Scientist: Our target is an HTH arsR-type domain-containing protein from Candidatus Spechtbacteria, possibly just one domain of it.

Target sequence: MGMSQQILEKLFDSPTKLRLLKLFLRNPGKKFSLKDIREKTLLKTAQINKELKKLEDIKIIQIRKQRGKRDKLFQLNMGFIFIKELQNLILKSSPTDQDKMTQKLRGLGGIKLAVLSGVFIRHDNEDVRADLLLVGDRVNDKRLAGFMKNLEAEAGTEIDYAVFDNEEFQYRQKMFDRFLRDILEKPHKKLINKIIK

Starting nanobody: QVQLVESGGGLVQPGGSLRLSCVASGFTDDGYRANWFRQAPGKEREFVAGVQGDRSITYYADSVKGRFTVSRDDAKNTVYLQMNSLKPEDTGVYYCKRYINDLGETLWGQGTQVTVSS

The predicted pose of the binder on its target:
């Protein structure tokens, strides 16, 4: 059961705070500089500083300083009083707003199949082939990469994707390609489906 | 005009290694999708390995997983296939397939022969 990202945004009263929380909660144990956070969340420095201070004040986030260095490192505080409840809330929800994701995928043009797997379906997946499978003709790689960069910033984690044109997809189905079977024969969700019955 | 040129094929003994290259010539390709296919005489062309995305996500046919490595060098507009522990069943013509953003279409190279024989 997933929760709408719109609900979480209103509950936390800040899309910026939610994006930061997802980054840390989906990467427990990792340490991030301010530069890392800016690059991974695509947030402005002023937004980050404002919300990180609030999260540090309530001890969800810890600051780690290195001797002789002025750059701060930020890390999830696994000792936070409600850490399990917060992890469960975030991990049970979809990493992204899937309705908004579907609209943006349709806007790229040419996409006839979009399938969620991996991070969108399972939390602990050691044999992930791709999180997002796309089939479409004339899908522009640069526009798609830009879409994926924004999607990863919203999700707080890297999202692996594969794109096939229609001819390649038909070939791989005919040949019982293991990559496709591992996605389509295991739990998945189709956001767009104009080609599979 | 944009062309894909494969190179690096040849004759090698079982257990040997080869490195195939696929260079887009005539234009700098800014796409992120490339695949290697192969075809043995009398058989259908089959997928070998591919790389996609700006983080170079790779995927492999089961028959080559652990032995072959696909990679790319965006500065050289080149996709590589490192083939180790080659077996006679790896023999065939290896084709590079790449999506070319500026053309809005996928191109195939003409292929390079790989022969694994004692």
């Amino acid at each position: 059961m997933g929760m709408s990202q719109q609900i979480l945004e209103k509950l936390f009263d800040s899309p910026t705070k939610l994006r930061l929380l997802k980054l840390f909660l989906r990467n427990p144990g990792k340490k991030f500089s301010l530069k890392d956070i800016r690059e991974k969340t695509l947030l402005k420095t002023a937004q980050i500083n404002k919300e990180l201070k609030k999260l540090e004040d309530i001890k969800i986030i810890q600051i780690r300083k290195q001797r002789g260095k002025r750059d701060k490192l930020f890390q999830l505080n696994m000792g936070f009083i409600f850490i399990k409840e917060l992890q469960n809330l975030i991990l049970k929800s979809s990493p992204t707003d899937q309705d908004k994701m579907t609209q943006k995928l349709r806007g790229l043009g040419g996409i006839k199949l979009a399938v969620l797997s991996g991070v969108f379906i399972r939390h602990d997946n050691e044999d992930v082939r791709a999180d997002l499978l796309l089939v479409g003709d004339r899908v522009n790689d640069k526009r798609l990469a830009g879409f994926m960069k924004n999607l990863e910033a919203e999700a707080g984690t890297e999202i692996d994707y594969a794109v096939f044109d229609n001819e390649e997809f038909q070939y791989r189905q005919k040949m019982f390609d293991r990559f496709l079977r591992d996605i389509l024969e295991k739990p998945h969700k189709k956001l767009i489906n104009k080609i599979i019955k | 005009q944009v062309q894909l040129v494969e190179s690096g094929g040849g004759l090698v003994q079982p257990g040997g290694s080869l490195r195939l290259s696929c260079v887009a010539s005539g234009f700098t390709d800014d796409g992120y999708r490339a695949n290697w296919f192969r075809q043995a005489p009398g058989k259908e062309r089959e997928f070998v390995a591919g790389v996609q995305g700006d983080r170079s996500i790779t995927y492999y046919a089961d028959s080559v997983k652990g032995r072959f490595t696909v990679s790319r060098d965006d500065a050289k507009n080149t996709v590589y296939l490192q083939m180790n522990s080659l077996k006679p069943e790896d023999t065939g013509v290896y084709y590079c397939k790449r999506y070319i953003n500026d053309l809005g279409e996928t191109l195939w190279g003409q292929g390079t022969q790989v022969t694994v024989s004692s």

Where does the nanobody sit?

Colleague: Across helices, strands and loops, including target R138 to K142, a strand from Y161 to F164, and many acidic residues. Every structure and binding effect here is inferred by computation, not measured. Numbering is sequential along each chain, so residues above 118 are always the target's, and the lower ones we discuss are the nanobody's.

Scientist: The starting design is our baseline. What about G53D, in CDR2, where glycine grazes target Y161?

Colleague: That mutant is predicted to bind far worse, with no reliable pose. Aspartate may be too large here, or unwelcome near an acidic surface.

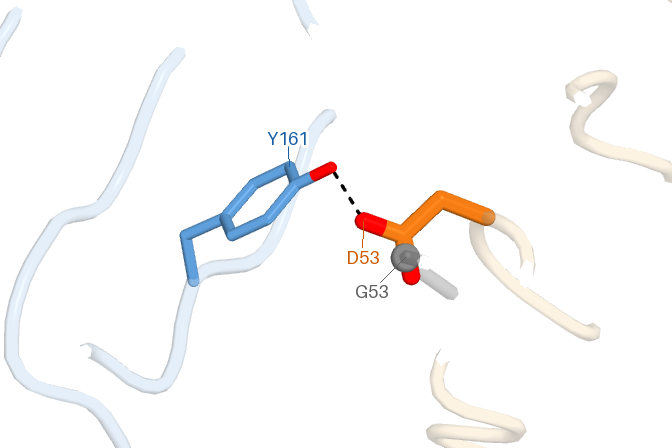
G53D beside target Y161, with the old residue gray, the new one orange and the target blue. The close-ups each come from a single predicted structure, whose polar contacts are dashed; a bond that most other predictions lack is treated as absent in the text.

Scientist: And Y99V? This CDR3 tyrosine lies against target R138 and V139, hydrogen-bonding to the V139 backbone.

Colleague: The swap is expected to hurt. No dependable pose emerges, but valine probably cannot cover the surface the ring does.

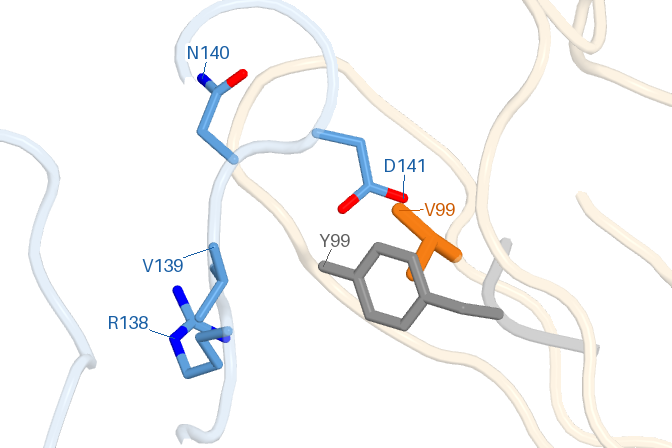
Y99V with target R138 through D141.

Scientist: Take D30S with Q52N. In CDR1, D30 salt-bridges target K142; in CDR2, Q52 rests on A162 and V163 and hydrogen-bonds to the V163 backbone.

Colleague: The pair is far inferior by the score, and its placement is uncertain. Asparagine might fall short of the strand, though either swap could be responsible.

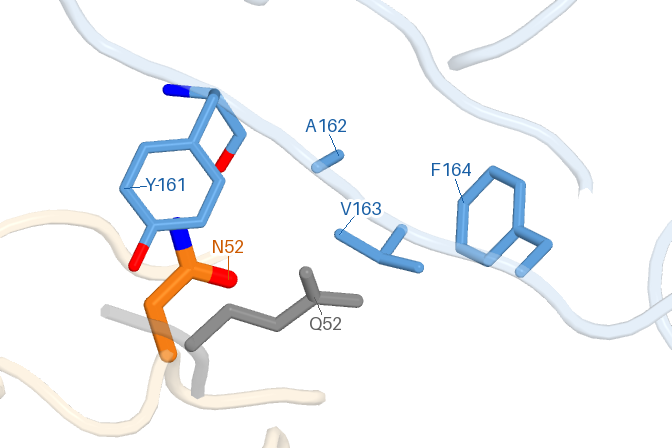
Q52N laid onto the baseline pose, near target Y161 through F164.

Scientist: Back at the glycine near target Y161, what does G53A do?

Colleague: It is predicted to be tolerated, without gain, so the baseline stays. The nanobody shifts and A53 meets target D141, adding a backbone hydrogen bond, while Y32 and R33 lose hydrogen bonds. Gains and losses seem to cancel.

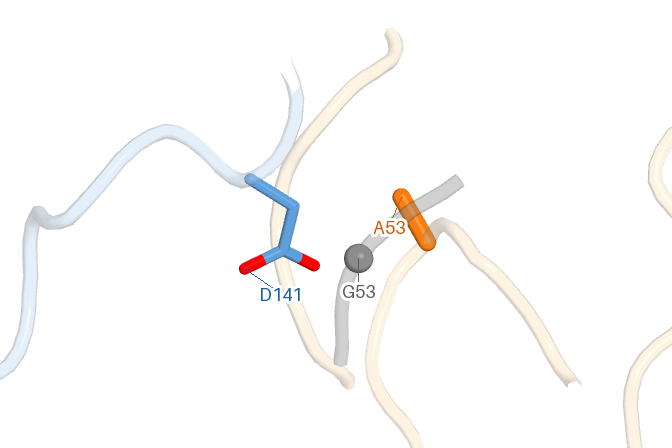
G53A beside target D141, with the old binder laid onto the new pose.

Scientist: Suppose D30S, at the K142 salt bridge, comes with N101D. That CDR3 asparagine touches target D141 and bonds to its backbone.

Colleague: This mutant is predicted to bind better and becomes the baseline. S30 keeps touching K142, now with a backbone hydrogen bond. D101 contacts N140 and hydrogen-bonds to the backbones of D141 and K142. Carboxylates suit backbone NH groups, which may outweigh repulsion from D141, but neither swap is isolated.

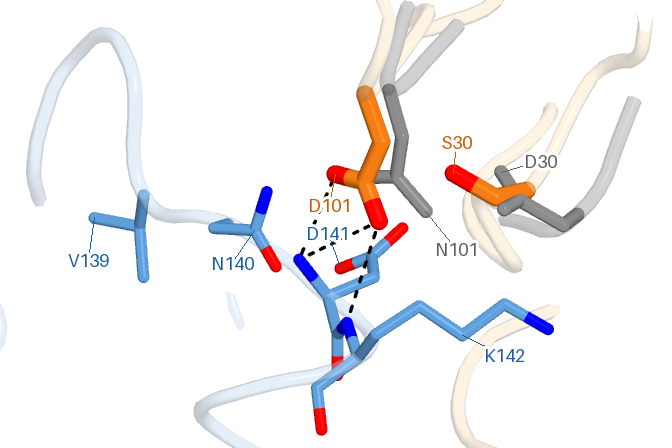
N101D and D30S with target V139 through K142.

Scientist: How about Y59S plus Y99N? Y59, in CDR2, leans on target F164 and R172, and Y99 on R138 and V139.

Colleague: We expect a much weaker binder. In a shifted pose, S59 still touches F164 and bonds to E168, while N99 moves to D137. Small polar groups apparently cannot replace the lost aromatic packing.

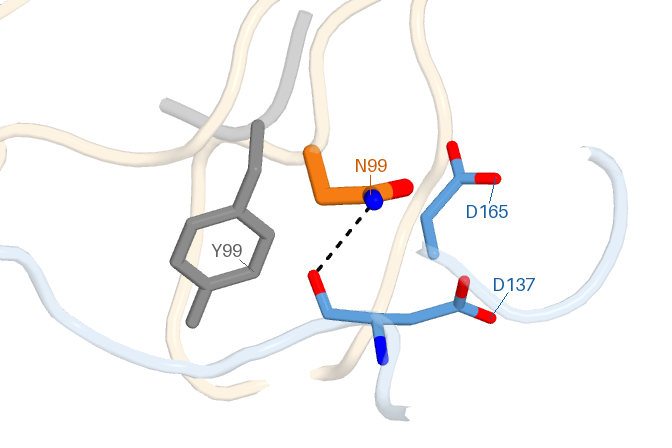
Y99N near target D137 and D165, with the old binder laid onto the new pose.

Scientist: Consider R33K with R55N. CDR1's R33 salt-bridges target D141, touches V163 and bonds to the V139 backbone. CDR2's R55 pairs with E152, E158 and D160 and bonds to the I159 backbone.

Colleague: Together they are predicted to be severely damaging, leaving no trustworthy pose. Lysine lacks arginine's branched hydrogen-bonding group, and asparagine lacks its charge and reach. Either loss could matter.

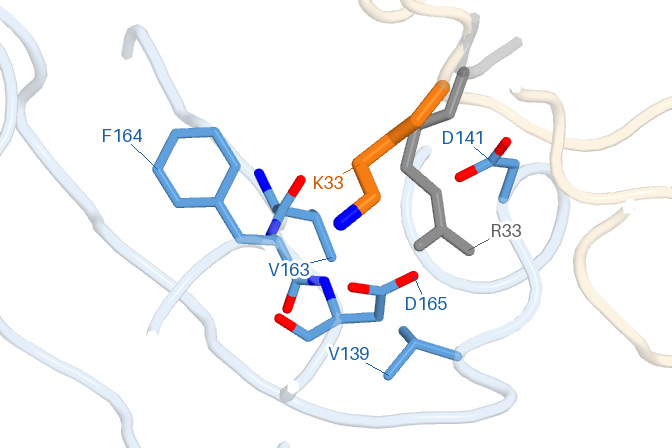
R33K laid onto the baseline pose, near target V139, D141 and V163.

Scientist: What if R55N, at that acidic cluster, instead accompanies Q52Y, at target A162 and V163?

Colleague: That mutant is inferior by the score. The pose moves, Y52 turns to V139 and D141, and N55 finds no lasting partner. Giving up the salt bridges and the strand hydrogen bond is a plausible cost.

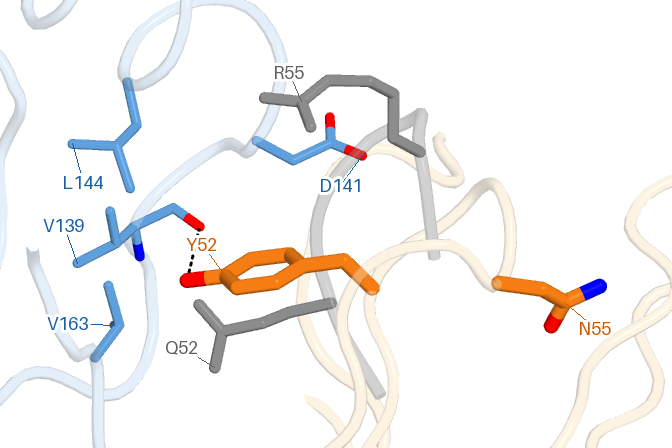
Q52Y and R55N with target V139, D141 and V163, the old binder laid onto the new pose.

Scientist: And K97R? This CDR3 lysine pairs with target D165 and E168.

Colleague: The swap is predicted to be advantageous and joins the baseline. R97 keeps both partners and adds E167, probably because its broad guanidinium group spans more of the acidic patch.

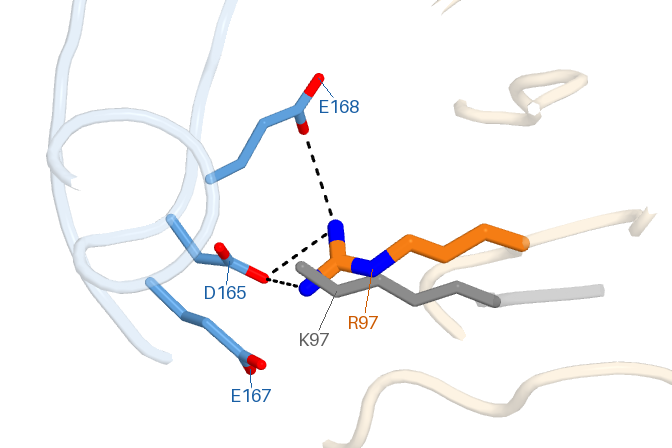
K97R with target D165, E167 and E168.

Scientist: What of D54S with G104D? D54, in CDR2, sits against target A145; G104, in CDR3, just brushes R138.

Colleague: Predicted binding is about the same, so neither is kept. D104 settles against R138, while S54 leaves A145 and only skims Y161, perhaps an even trade.

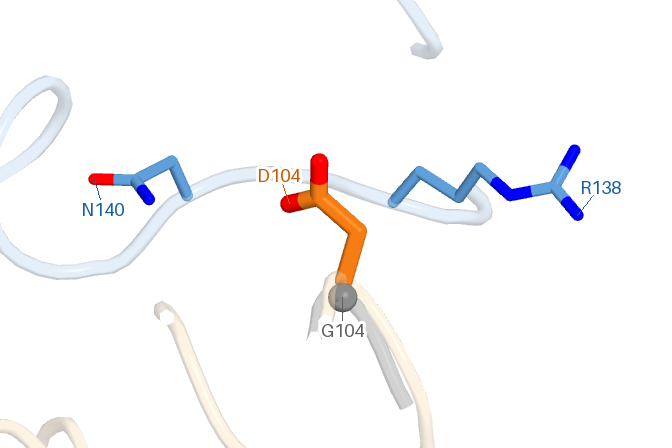
G104D near target R138 and N140.

Scientist: Now pair D54P, at that A145 contact, with I57L. This CDR2 isoleucine touches target D160 and Y161.

Colleague: The mutant is superior by the score, and both swaps enter the baseline. P54 lies against A145 and Y161, and L57 reaches F179. Proline may steady the loop and leucine may fit the aromatic surface better, but their contributions cannot be separated.

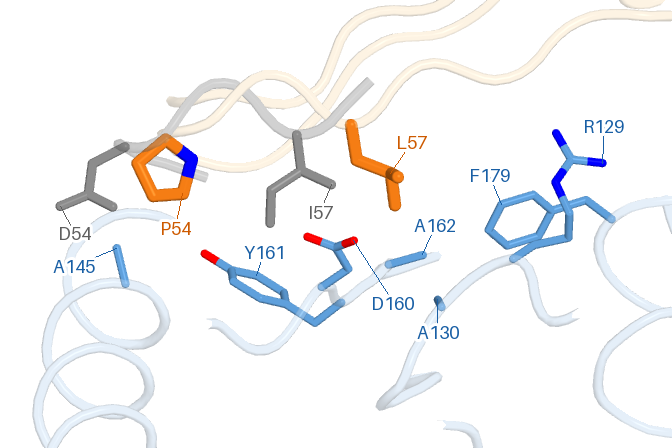
I57L and D54P with target A145, D160, Y161 and F179.

Scientist: What about Y99F and G104Y? Y99 covers target R138 and V139, and G104 hardly reaches R138.

Colleague: They are level with the baseline by the score and aren't carried forward. F99 keeps the same packing, suggesting the ring matters more than the hydroxyl. Y104 contacts R138 and N140 without evident net benefit.

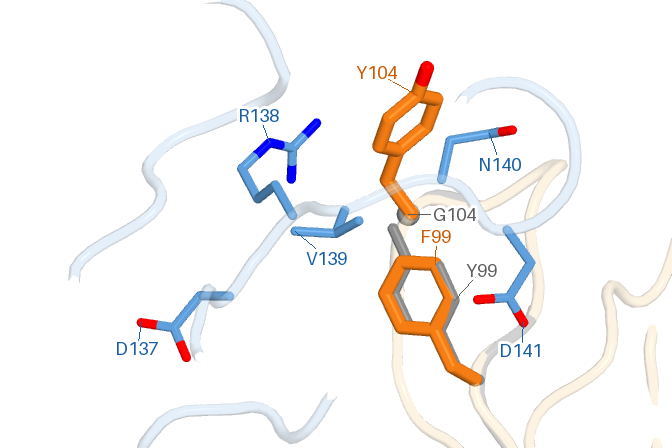
Y99F and G104Y with target D137 through D141.

Scientist: And R33D with T58S? R33 still engages target V139, D141 and V163, while CDR2's T58 has no consistent contact.

Colleague: This is expected to hurt badly, and no convincing pose forms. Reversing the charge opposite D141 is the likelier cause, although T58S isn't ruled out.

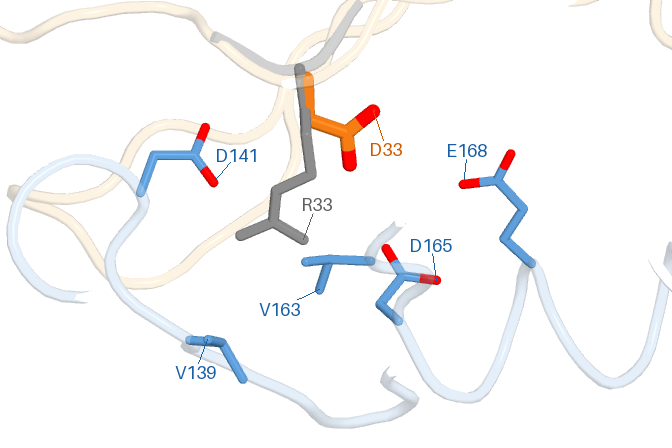
R33D laid onto the baseline pose, near target V139, D141 and V163.

Scientist: Take Y32D with G104S. CDR1's Y32 contacts and hydrogen-bonds to target D141 and K142, and G104 grazes R138.

Colleague: They are predicted to be tolerated, with no advantage, so the baseline holds. D32 sits near the like-charged D141, and R33 loses some contact there. S104 touches R138, and nanobody D102 gains a salt bridge to K142, which may compensate, though the contacts don't fully explain the result.

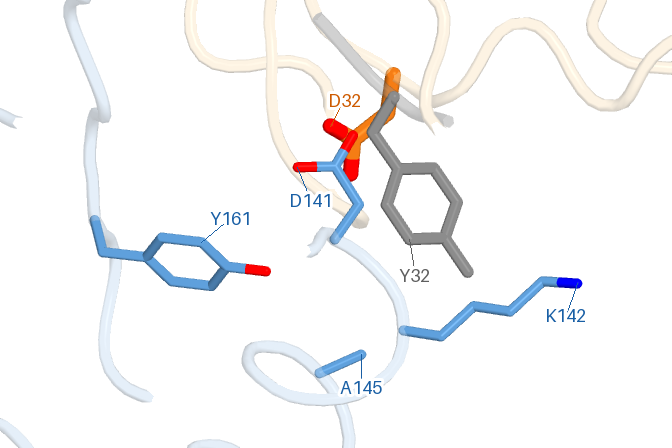
Y32D with target D141, K142, A145 and Y161.

Scientist: How does D29F fare with Y99F? D29, in CDR1, salt-bridges target K142, and Y99 rests on R138 and V139.

Colleague: The mutant is expected to bind about equally well and isn't adopted. F29 scarcely meets K142, while F99 preserves its packing. The D29 salt bridge appears dispensable in this combination.

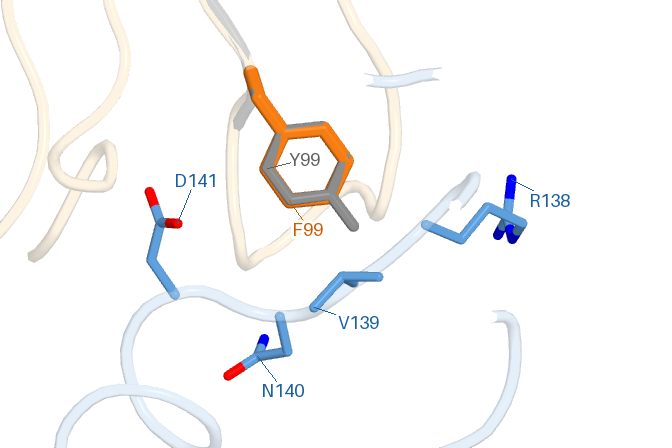
Y99F with target R138 through D141.

Scientist: Which design is best overall?

Colleague: The one carrying D30S, D54P, I57L, K97R and N101D. It is predicted to bind far better than the start, with a confidently modelled interface.

Final nanobody: QVQLVESGGGLVQPGGSLRLSCVASGFTDSGYRANWFRQAPGKEREFVAGVQGPRSLTYYADSVKGRFTVSRDDAKNTVYLQMNSLKPEDTGVYYCRRYIDDLGETLWGQGTQVTVSS

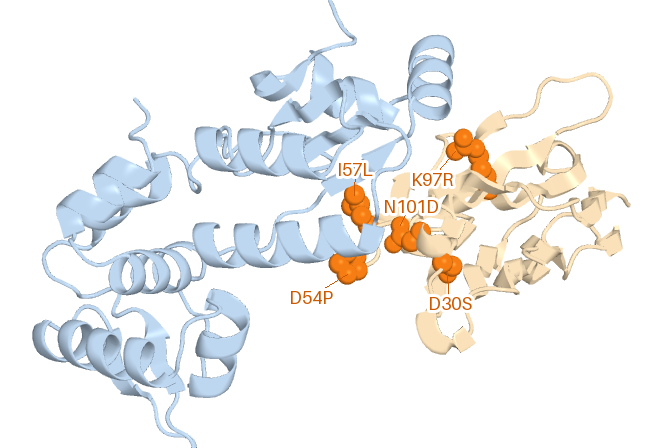
The final complex, with the target pale blue, the binder pale orange and the side chains that differ from the start as orange spheres.

Scientist: So what does this target want from a binder?

Colleague: The predictions favor arginines facing its acids: nanobody R33 at target D141, R55 at E152, E158 and D160, and R97 at D165, E167 and E168. They favor an aromatic ring at 99 against R138 and V139. On evidence from paired swaps, they also favor Q52 and D101 for hydrogen bonds to the target backbone, and P54, L57 and Y59 for packing around Y161, F164 and F179. Positions 29, 32 and 104 look more forgiving.

They disfavor aspartate at 53 and probably 33, a small side chain at 99, and combinations that give up R55 or Q52. Extra contacts alone, as at 104, need not improve predicted binding.